The target was a DUF3592 domain-containing protein from Granulicella.

Target sequence: MNQPRIRCMSFLFGGISKAMRRRKREQKLAAAVQWPTATAKLLKGVLVDKDELAEGTLAQDRQIEFPYYFSLEEGFFSGYVRSTACSEGEARRLEKQVPEGTEVTVRYNPANPDEGCVLVRDNPGLMFGVWEG

Starting antibody Fv, with the heavy chain (HC) and light chain (LC) each numbered sequentially: VH: QVQLQQSGAELVRPGASVTLSCKASGYTLNSNYLHWVKQTPVHGLEWIGTIVFKFSAAAYNQKFKGKAILTAGKSSSTAYMELRSLTSEDSAVYYCTGFRLNSSYWGQGTLVTVSA VL: DVVMTQTPLSLPVSLGDQASISCRSSQSLSSSNGKNLVHWYLQKPGQSPNLLIYKGSTRASGVPDRFSGSGSGTDFTLKISRVEAEDLGVYFCSQMLQFPITFGGGTKLEIK

Predicted starting complex, target first:
């Protein structure tokens, strides 16, 4: 009986962790609308497990993650963009079909340009669905 | 201050491979990029690629894809470049360098000599 | 690729002369705020390249004010108002606006 509260607190910490990550994502996206833009180039995509905040069916348990890089007058900077949730097959198809060097419009924090995101609204012709995260 | 210390000179045969290293001090792996640059009298300075420590990912000059493989040791703050299937055209001085912000820092260079 | 064309390849001078080195890019290197992603390096004999000028016109820390950079678009110039013995070596321009990163072919500043 002395341990049930500890196990309940573990479940609460798990829920708190997800809620905190969702809040942090929402805050970042709200700030990013105000950030300047740059043109970045994609590196080779990497298959990753779906983020718990990304919506998808049971079969859509993956995302493809593309690191990107860009230049500002301050130098070389990087970040990443993930697809919407997809199957492994979909992700591997995107890996083959999205060439290294594909351009994307990115938003970057001018105080720390290694902090950035890719918004759907900035990239209407992109070859894959963007998960804003 | 940032210091980049490169591995020593290499004398190697055609067809072999060699791995060069570049150890950074004053860096964290999560915040830094290291570039590799080849220098020859004929071609001058050529960017080979960039290792991005945060993502364990490398951007390559297309000319050097397949020739060079860039990796990193996260705990050791060390970048590695493997040069494969060596020929006399791979004989050069190879630098690691950081081109960030209002500064640059270069390793001392590693001479690779490919000789039959 | 952005081709960086340096001229001259060799620049013989007497000490105290003014020197001028040209770098021309195959594409514009201007940023959105008017700054250029062109850098200038000096490689002294037996040394690694050292940064002199970054973003077209800004001197790196410790670089004397006799070094100045200018230009825009596709045409860039490094000037040395009075050459000193410590200025001898090979000068390179470099661009980072587009990948691959590319360098000029070098200009050897040497005594007549």
């Amino acid at each position: 009986m002395n341990q049930p509260r500890i196990r309940c607190m573990s479940f609460l910490f798990g829920g708190i962790s997800k809620a905190m990550r969702r809040r942090k994502r929402e805050q970042k996206l709200a700030a990013a609308v105000q950030w300047p833009t740059a043109t970045a180039k994609l590196l080779k995509g990497v298959l990753v497990d779906k983020d718990e905040l990304a919506e998808g069916t049971l079969a859509q348990d993956r995302q493809i993650e593309f690191p990107y890089y860009f230049s500002l007058e301050e130098g070389f900077f990087s970040g990443y963009v993930r697809s919407t949730a997809c199957s492994e097959g979909e992700a591997r198809r995107l890996e083959k079909q999205v060439p290294e060097g594909t351009e994307v419009t990115v938003r970057y924090n001018p105080a720390n340009p290694d902090e950035g995101c890719v918004l759907v609204r900035d990239n209407p012709g992109l070859m894959f669905g963007v998960w804003e995260g | 201050q940032v210091q980049l210390q490169q591995s020593g000179a290499e004398l190697v045969r055609p067809g072999a491979s060699v791995t060069l290293s570049c150890k950074a001090s004053g860096y964290t792996l999560n915040s830094n990029y290291l570039h590799w640059v080849k220098q020859t009298p004929v071609h001058g300075l050529e960017w080979i690629g960039t290792i991005v420590f945060k993502f364990s990912a490398a951007a390559y000059n297309q000319k050097f894809k397949g020739k060079a493989i860039l990796t990193a040791g996260k705990s050791s703050s060390t970048a590695y470049m493997e040069l494969r299937s060596l020929t006399s055209e791979d004989s050069a001085v190879y630098y690691c360098t950081g081109f960030r912000l209002n500064s640059s820092y270069w390793g001392q260079g590693t001479l690779v000599t490919v000789s039959a | 690729d952005v081709v960086m064309t340096q001229t001259p390849l060799s620049l013989p001078v007497s000490l105290g002369d003014q020197a001028s080195i040209s770098c021309r890019s195959s594409q514009s290197l201007s940023s959105s705020n008017g700054k250029n992603l062109v850098h200038w390096y000096l490689q002294k004999p037996g040394q690694s390249p050292n940064l002199l000028i970054y973003k077209g016109s800004t001197r790196a820390s410790g670089v004397p004010d006799r070094f100045s950079g200018s230009g825009s678009g596709t045409d860039f110039t490094l000037k040395i108002s009075r050459v000193e013995a410590e200025d001898l070596g090979v000068y390179f321009c470099s661009q980072m606006l587009q990948f691959p990163i590319t360098f000029g072919g070098g200009t050897k500043l040497e005594i007549k």

All structures and effects described here are a model's predictions and have not been verified by experiment.

With LC L37Y/L97Q in place in round 1, predicted binding fell sharply. LC L37 had rested against target E73, while LC L97 only grazed target S71. The variant could not be placed reliably on the target, so its contacts were unknown, and the starting design remained the parent sequence.

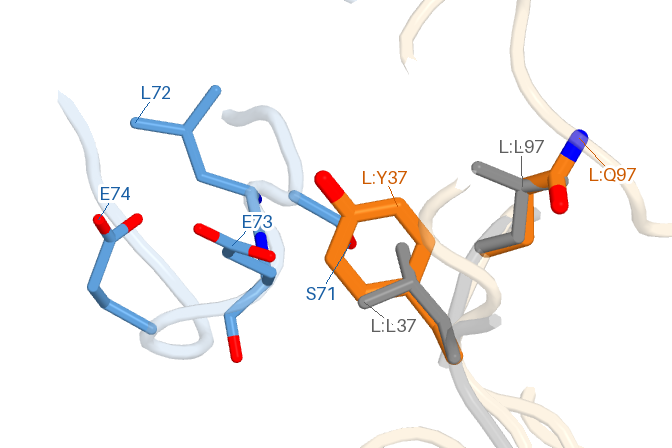
LC L37Y/L97Q overlaid on the earlier pose near target S71 and E73, with old side chains gray, new ones orange and target residues blue. Here and below, any dashes link polar atoms that lie close in one sampled model; the text counts only contacts that most of the models share.

Applied to the parent sequence in round 2, HC T50K/LC F99Y was predicted to strongly disfavor binding. Both original residues had touched target F76, and LC F99 also met Y69. No dependable pose emerged. A charge or hydroxyl may have been costly to bury among these rings, though the substitutions were not tested separately.

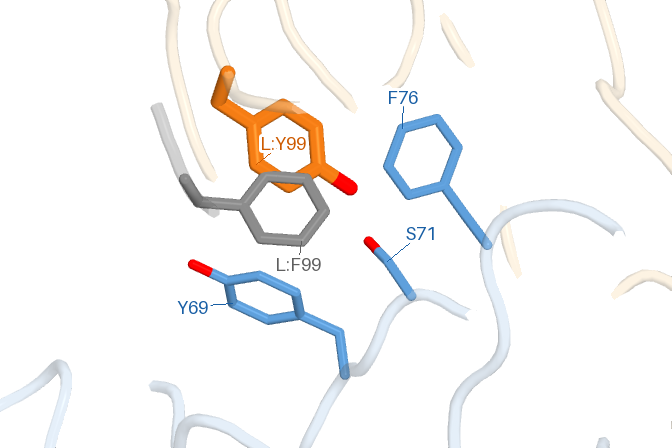
LC F99Y beside target Y69, S71 and F76.

The model suggested that LC L37W/L97F, in round 3, severely hindered recognition of the target. Again there was no trustworthy pose. Large rings replacing the leucines near target E73 and S71 may have crowded the interface.

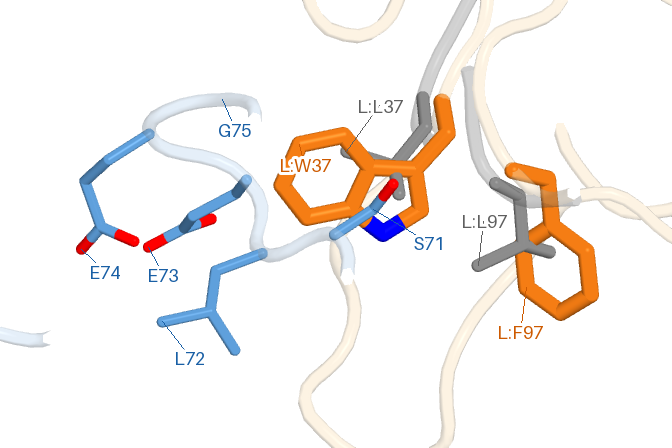
LC L37W/L97F overlaid on the earlier pose near target S71, L72 and E73.

With HC F55V in round 4, modelled binding dropped. Valine still reached target P67, G79 and Y80, so its own contacts did not explain the result. Elsewhere, HC K54 gained a hydrogen bond to the target D114 backbone, but those from HC Y33 to D114 and LC M96 to S71 disappeared, as did HC H35's contact with F76.

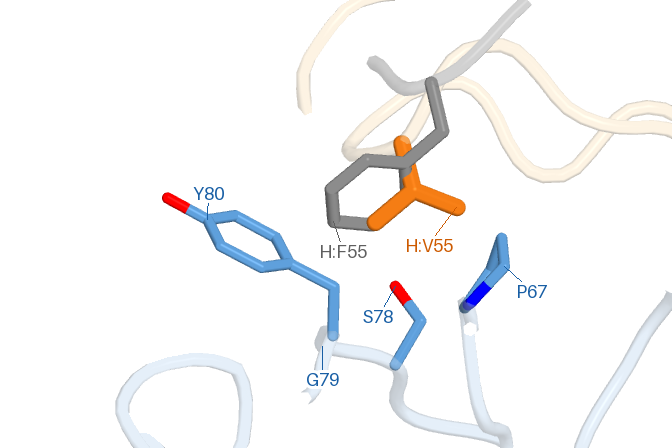
HC F55V against target P67, G79 and Y80.

In round 5, HC F55Y/LC L37H was computed to be about binding-neutral and was not kept. The HC tyrosine covered target P67, G79 and Y80 as phenylalanine had, and the LC histidine stayed against E73. A modest ring therefore seemed acceptable at LC 37.

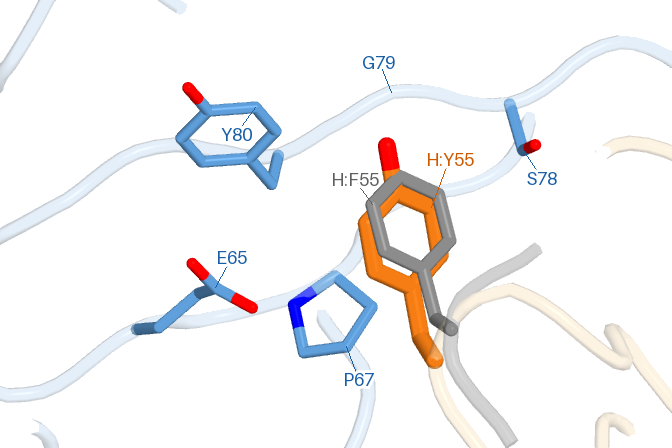
HC F55Y against target P67, G79 and Y80.

Round 6 brought HC Y33P, which the model suggested hindered recognition. This CDR-H1 tyrosine had lain along target strand residues F76, F77 and S78, hydrogen bonding to S78 and D114. Proline kept only the F76 contact, and the lost coverage probably accounted for the decline.

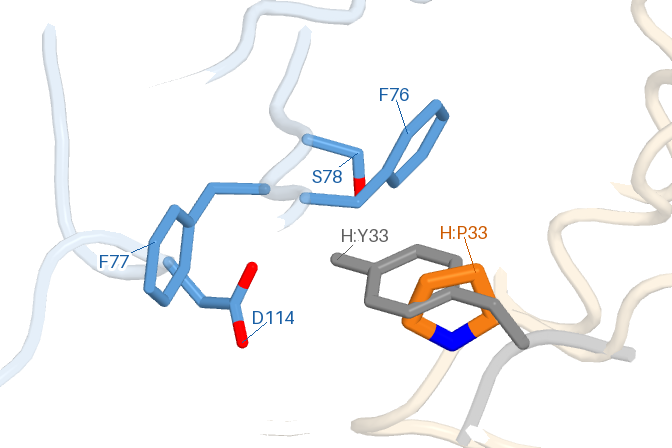
HC Y33P beside target F76, F77, S78 and D114.

With HC L101Y/LC S32Q in round 7, predicted binding rose. In CDR-L1, serine had made no lasting contact, whereas the longer glutamine reached target A38 and T39 and hydrogen bonded to the backbones of T39 and S71. Neighboring LC N33 gained a hydrogen bond to the E73 backbone. In CDR-H3, the tyrosine only brushed target E74, where leucine had made close contact and a backbone hydrogen bond. Glutamine looked the likelier contributor, but was not tested alone. The pair became the new parent sequence.

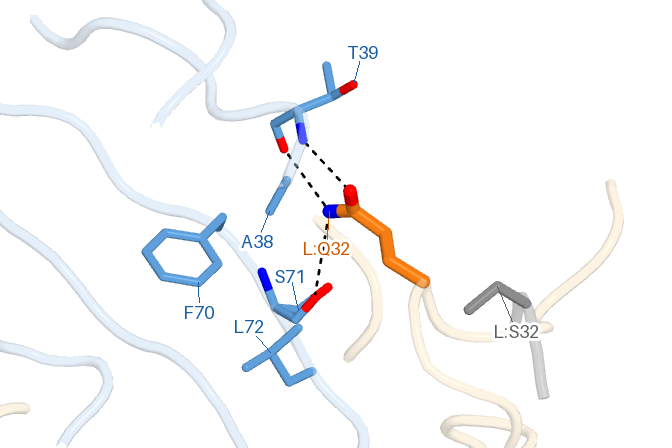
LC S32Q near target A38, T39 and S71, with the old binder overlaid on the new pose.

Applied to that parent in round 8, LC M96R/I101L made little predicted difference and was not retained. Both CDR-L3 residues had leaned on target F76. Leucine preserved that hydrophobic contact, while arginine only skimmed F76 and S71, suggesting that the methionine was not essential.

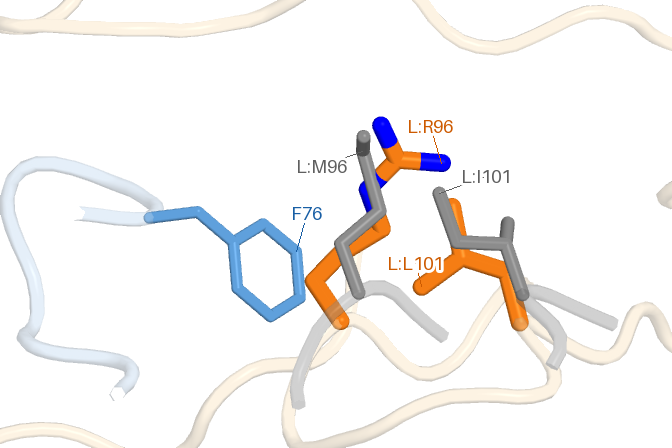
LC M96R/I101L beside target F76.

For round 9, the model suggested that HC N32T/Y33S greatly impaired recognition. Threonine gained a hydrogen bond to target S78, where asparagine had only grazed D114. Serine, however, hardly reached F76 and lost the tyrosine's other contacts, and LC N33 let go of L72 and the E73 backbone. The new bond apparently could not compensate.

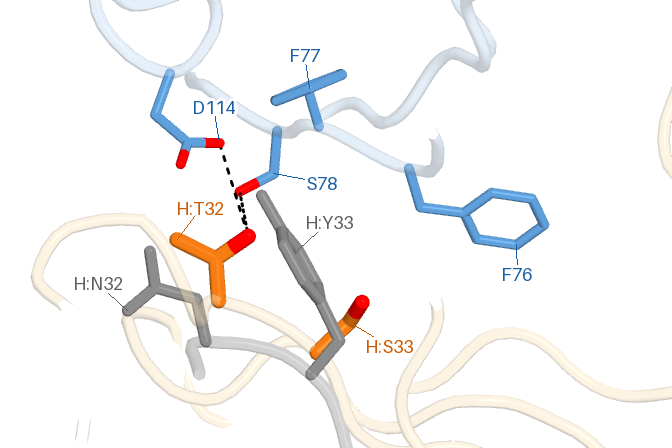
HC N32T/Y33S near target F76, F77, S78 and D114.

With HC Y33T/F55Q in round 10, computed binding fell. Threonine retained only target F76, and glutamine touched P67 instead of S78, G79 and Y80. The salt bridge from HC K65 to target E100 also vanished. The result fitted a need for a ring at HC 33, although the glutamine may have shared responsibility.

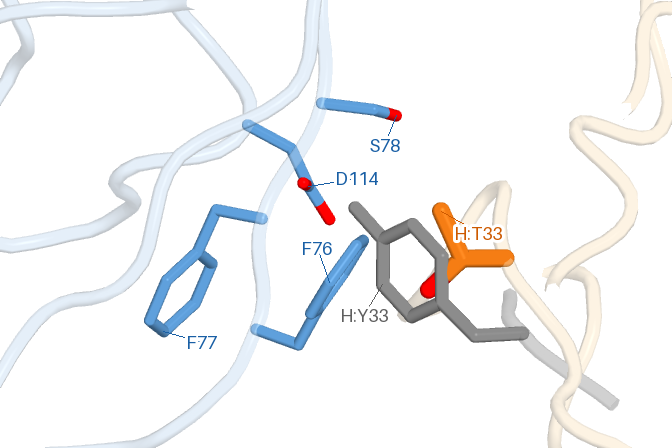
HC Y33T beside target F76, F77, S78 and D114.

Applied to the parent sequence in round 11, HC Y101N/LC L97V was predicted to be roughly neutral and was set aside. Asparagine gave up the tyrosine's faint contact with target E74. Valine kept leucine's hydrogen bond to target S71, which came from the binder's backbone and so needed no particular side chain.

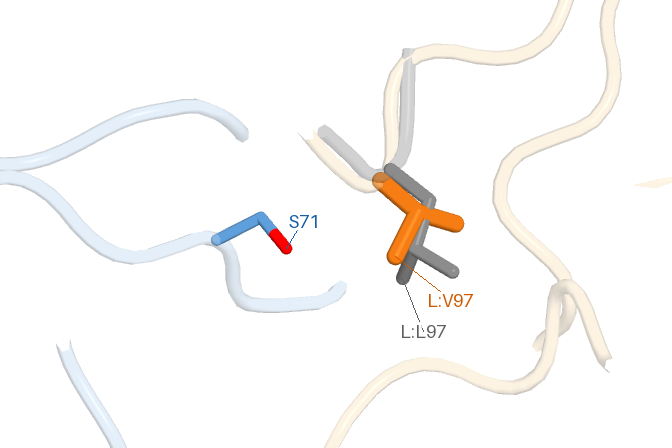
LC L97V beside target S71.

The model suggested that round 12's HC F55L/LC Q32R badly hindered recognition. Leucine still met target G79 and Y80, trading S78 for P67. Arginine found no stable partner, forfeiting the glutamine's contacts with A38, T39 and S71, and LC N33 lost its hold on L72 and the E73 backbone. That pointed toward a loosened CDR-L1, without isolating the cause.

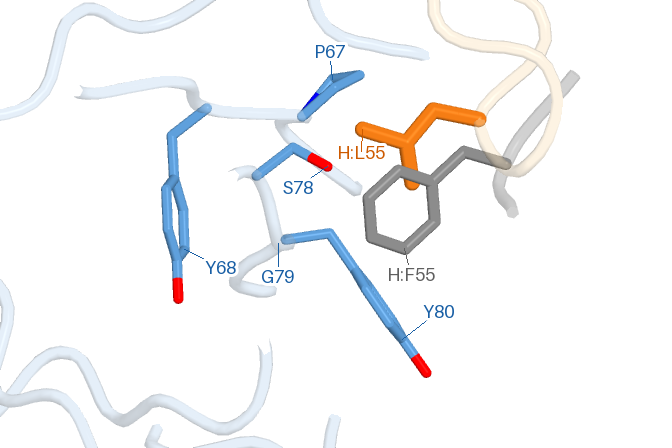
HC F55L against target P67, G79 and Y80.

With HC K54R alone in round 13, predicted binding improved. The CDR-H2 lysine had hydrogen bonded only to the backbone of target D114. Arginine kept that bond, formed a salt bridge with D114, and hydrogen bonded to the side chain and backbone of S78. Its broad guanidinium group, with several donors, probably let it span both residues. This variant became the parent sequence.

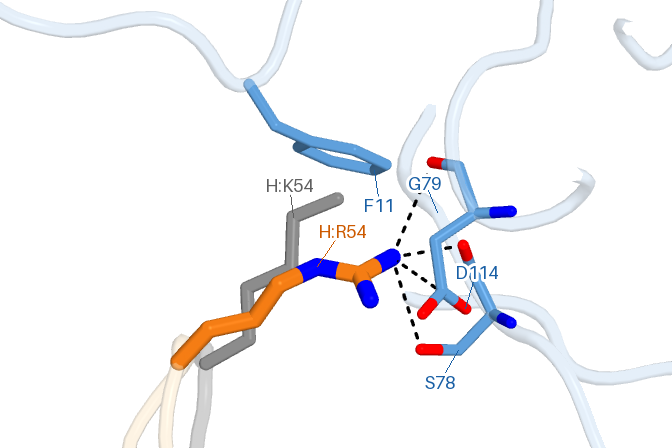
HC K54R near target S78, G79 and D114.

Applied to the new parent in round 14, HC Y33F/F55L was predicted to favor binding. Phenylalanine gave up the tyrosine's hydrogen bonds but still covered target F76, F77 and S78, and also reached Y69. Leucine kept only G79 of the former S78, G79 and Y80 contacts. With HC R54 bonding to S78 and D114, the hydroxyl may have been dispensable, though neither substitution could be credited alone. Both were carried forward.

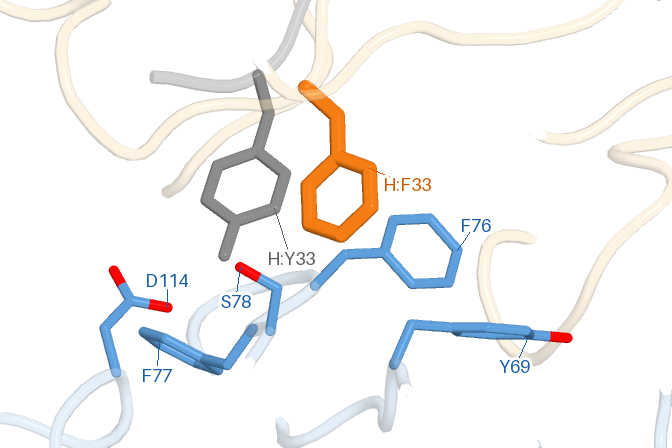
HC Y33F among target Y69, F76, F77, S78 and D114.

In round 15, the model suggested that HC V52I/LC S31N scarcely affected recognition, and the parent sequence stood. Isoleucine sat more firmly against target S78 than valine had, while asparagine largely withdrew from the serine's contact with E73. LC Q32 shifted from target A38 and T39 to the T37 backbone. Gains and losses may have cancelled.

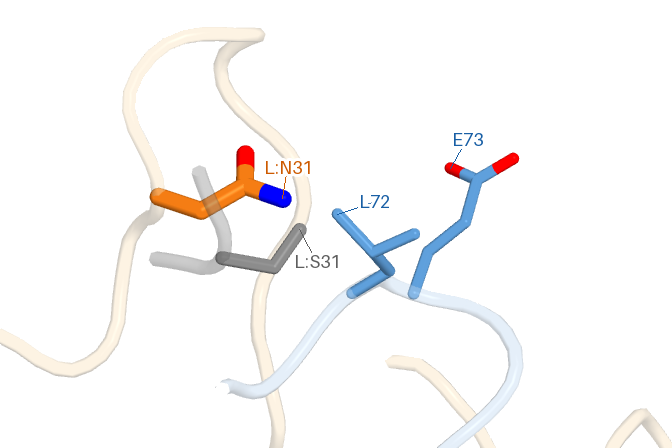
LC S31N beside target L72 and E73.

With HC L55R/LC L97I in round 16, modelled binding stayed about level, and the pair was not adopted. The new arginine kept leucine's contact with target G79 and hydrogen bonded to S78 and the D114 backbone, but HC R54 lost its own bonds to S78. The arginines seemed to compete for one site. Isoleucine preserved the backbone hydrogen bond to target S71.

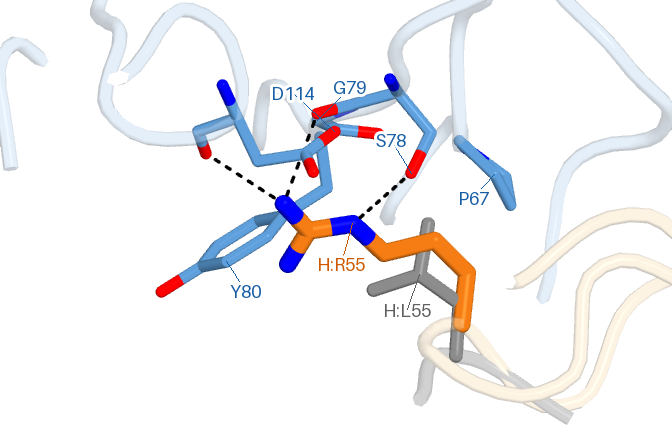
HC L55R near target S78, G79 and D114.

The best design overall came from round 14. It carried HC Y33F/K54R/F55L/L101Y and LC S32Q, had a confidently modelled interface, and was predicted to bind far better than the start.

Final sequence: VH: QVQLQQSGAELVRPGASVTLSCKASGYTLNSNFLHWVKQTPVHGLEWIGTIVFRLSAAAYNQKFKGKAILTAGKSSSTAYMELRSLTSEDSAVYYCTGFRYNSSYWGQGTLVTVSA VL: DVVMTQTPLSLPVSLGDQASISCRSSQSLSSQNGKNLVHWYLQKPGQSPNLLIYKGSTRASGVPDRFSGSGSGTDFTLKISRVEAEDLGVYFCSQMLQFPITFGGGTKLEIK

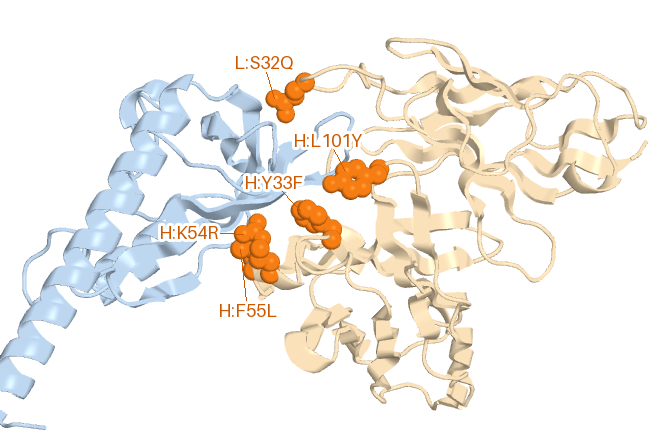
The final complex, with the target pale blue, the binder pale orange and side chains that differ from the start as orange spheres.

Against this target, the predictions favored an aromatic ring at HC 33 lying along target F76 to S78, with LC M96, F99 and I101 adding hydrophobic contact around F76. Beside that patch, they favored arginine at HC 54 to link target S78 and D114, the only gain traced to a single substitution. They also favored glutamine at LC 32, a neutral side chain long enough to reach the target's backbone, with LC N33 holding the L72 to E74 loop.

HC 55 accepted phenylalanine, tyrosine, leucine or arginine in at least one combination, though valine alone lowered predicted binding. LC 97 tolerated leucine, valine or isoleucine, and HC 101 appeared undemanding.

The clearest thing to avoid was a small residue at HC 33. The predictions also disfavored arginine at LC 32, tyrosine or tryptophan at LC 37 combined with glutamine or phenylalanine at LC 97, and HC T50K with LC F99Y beside target F76, although each of those was seen only in paired substitutions.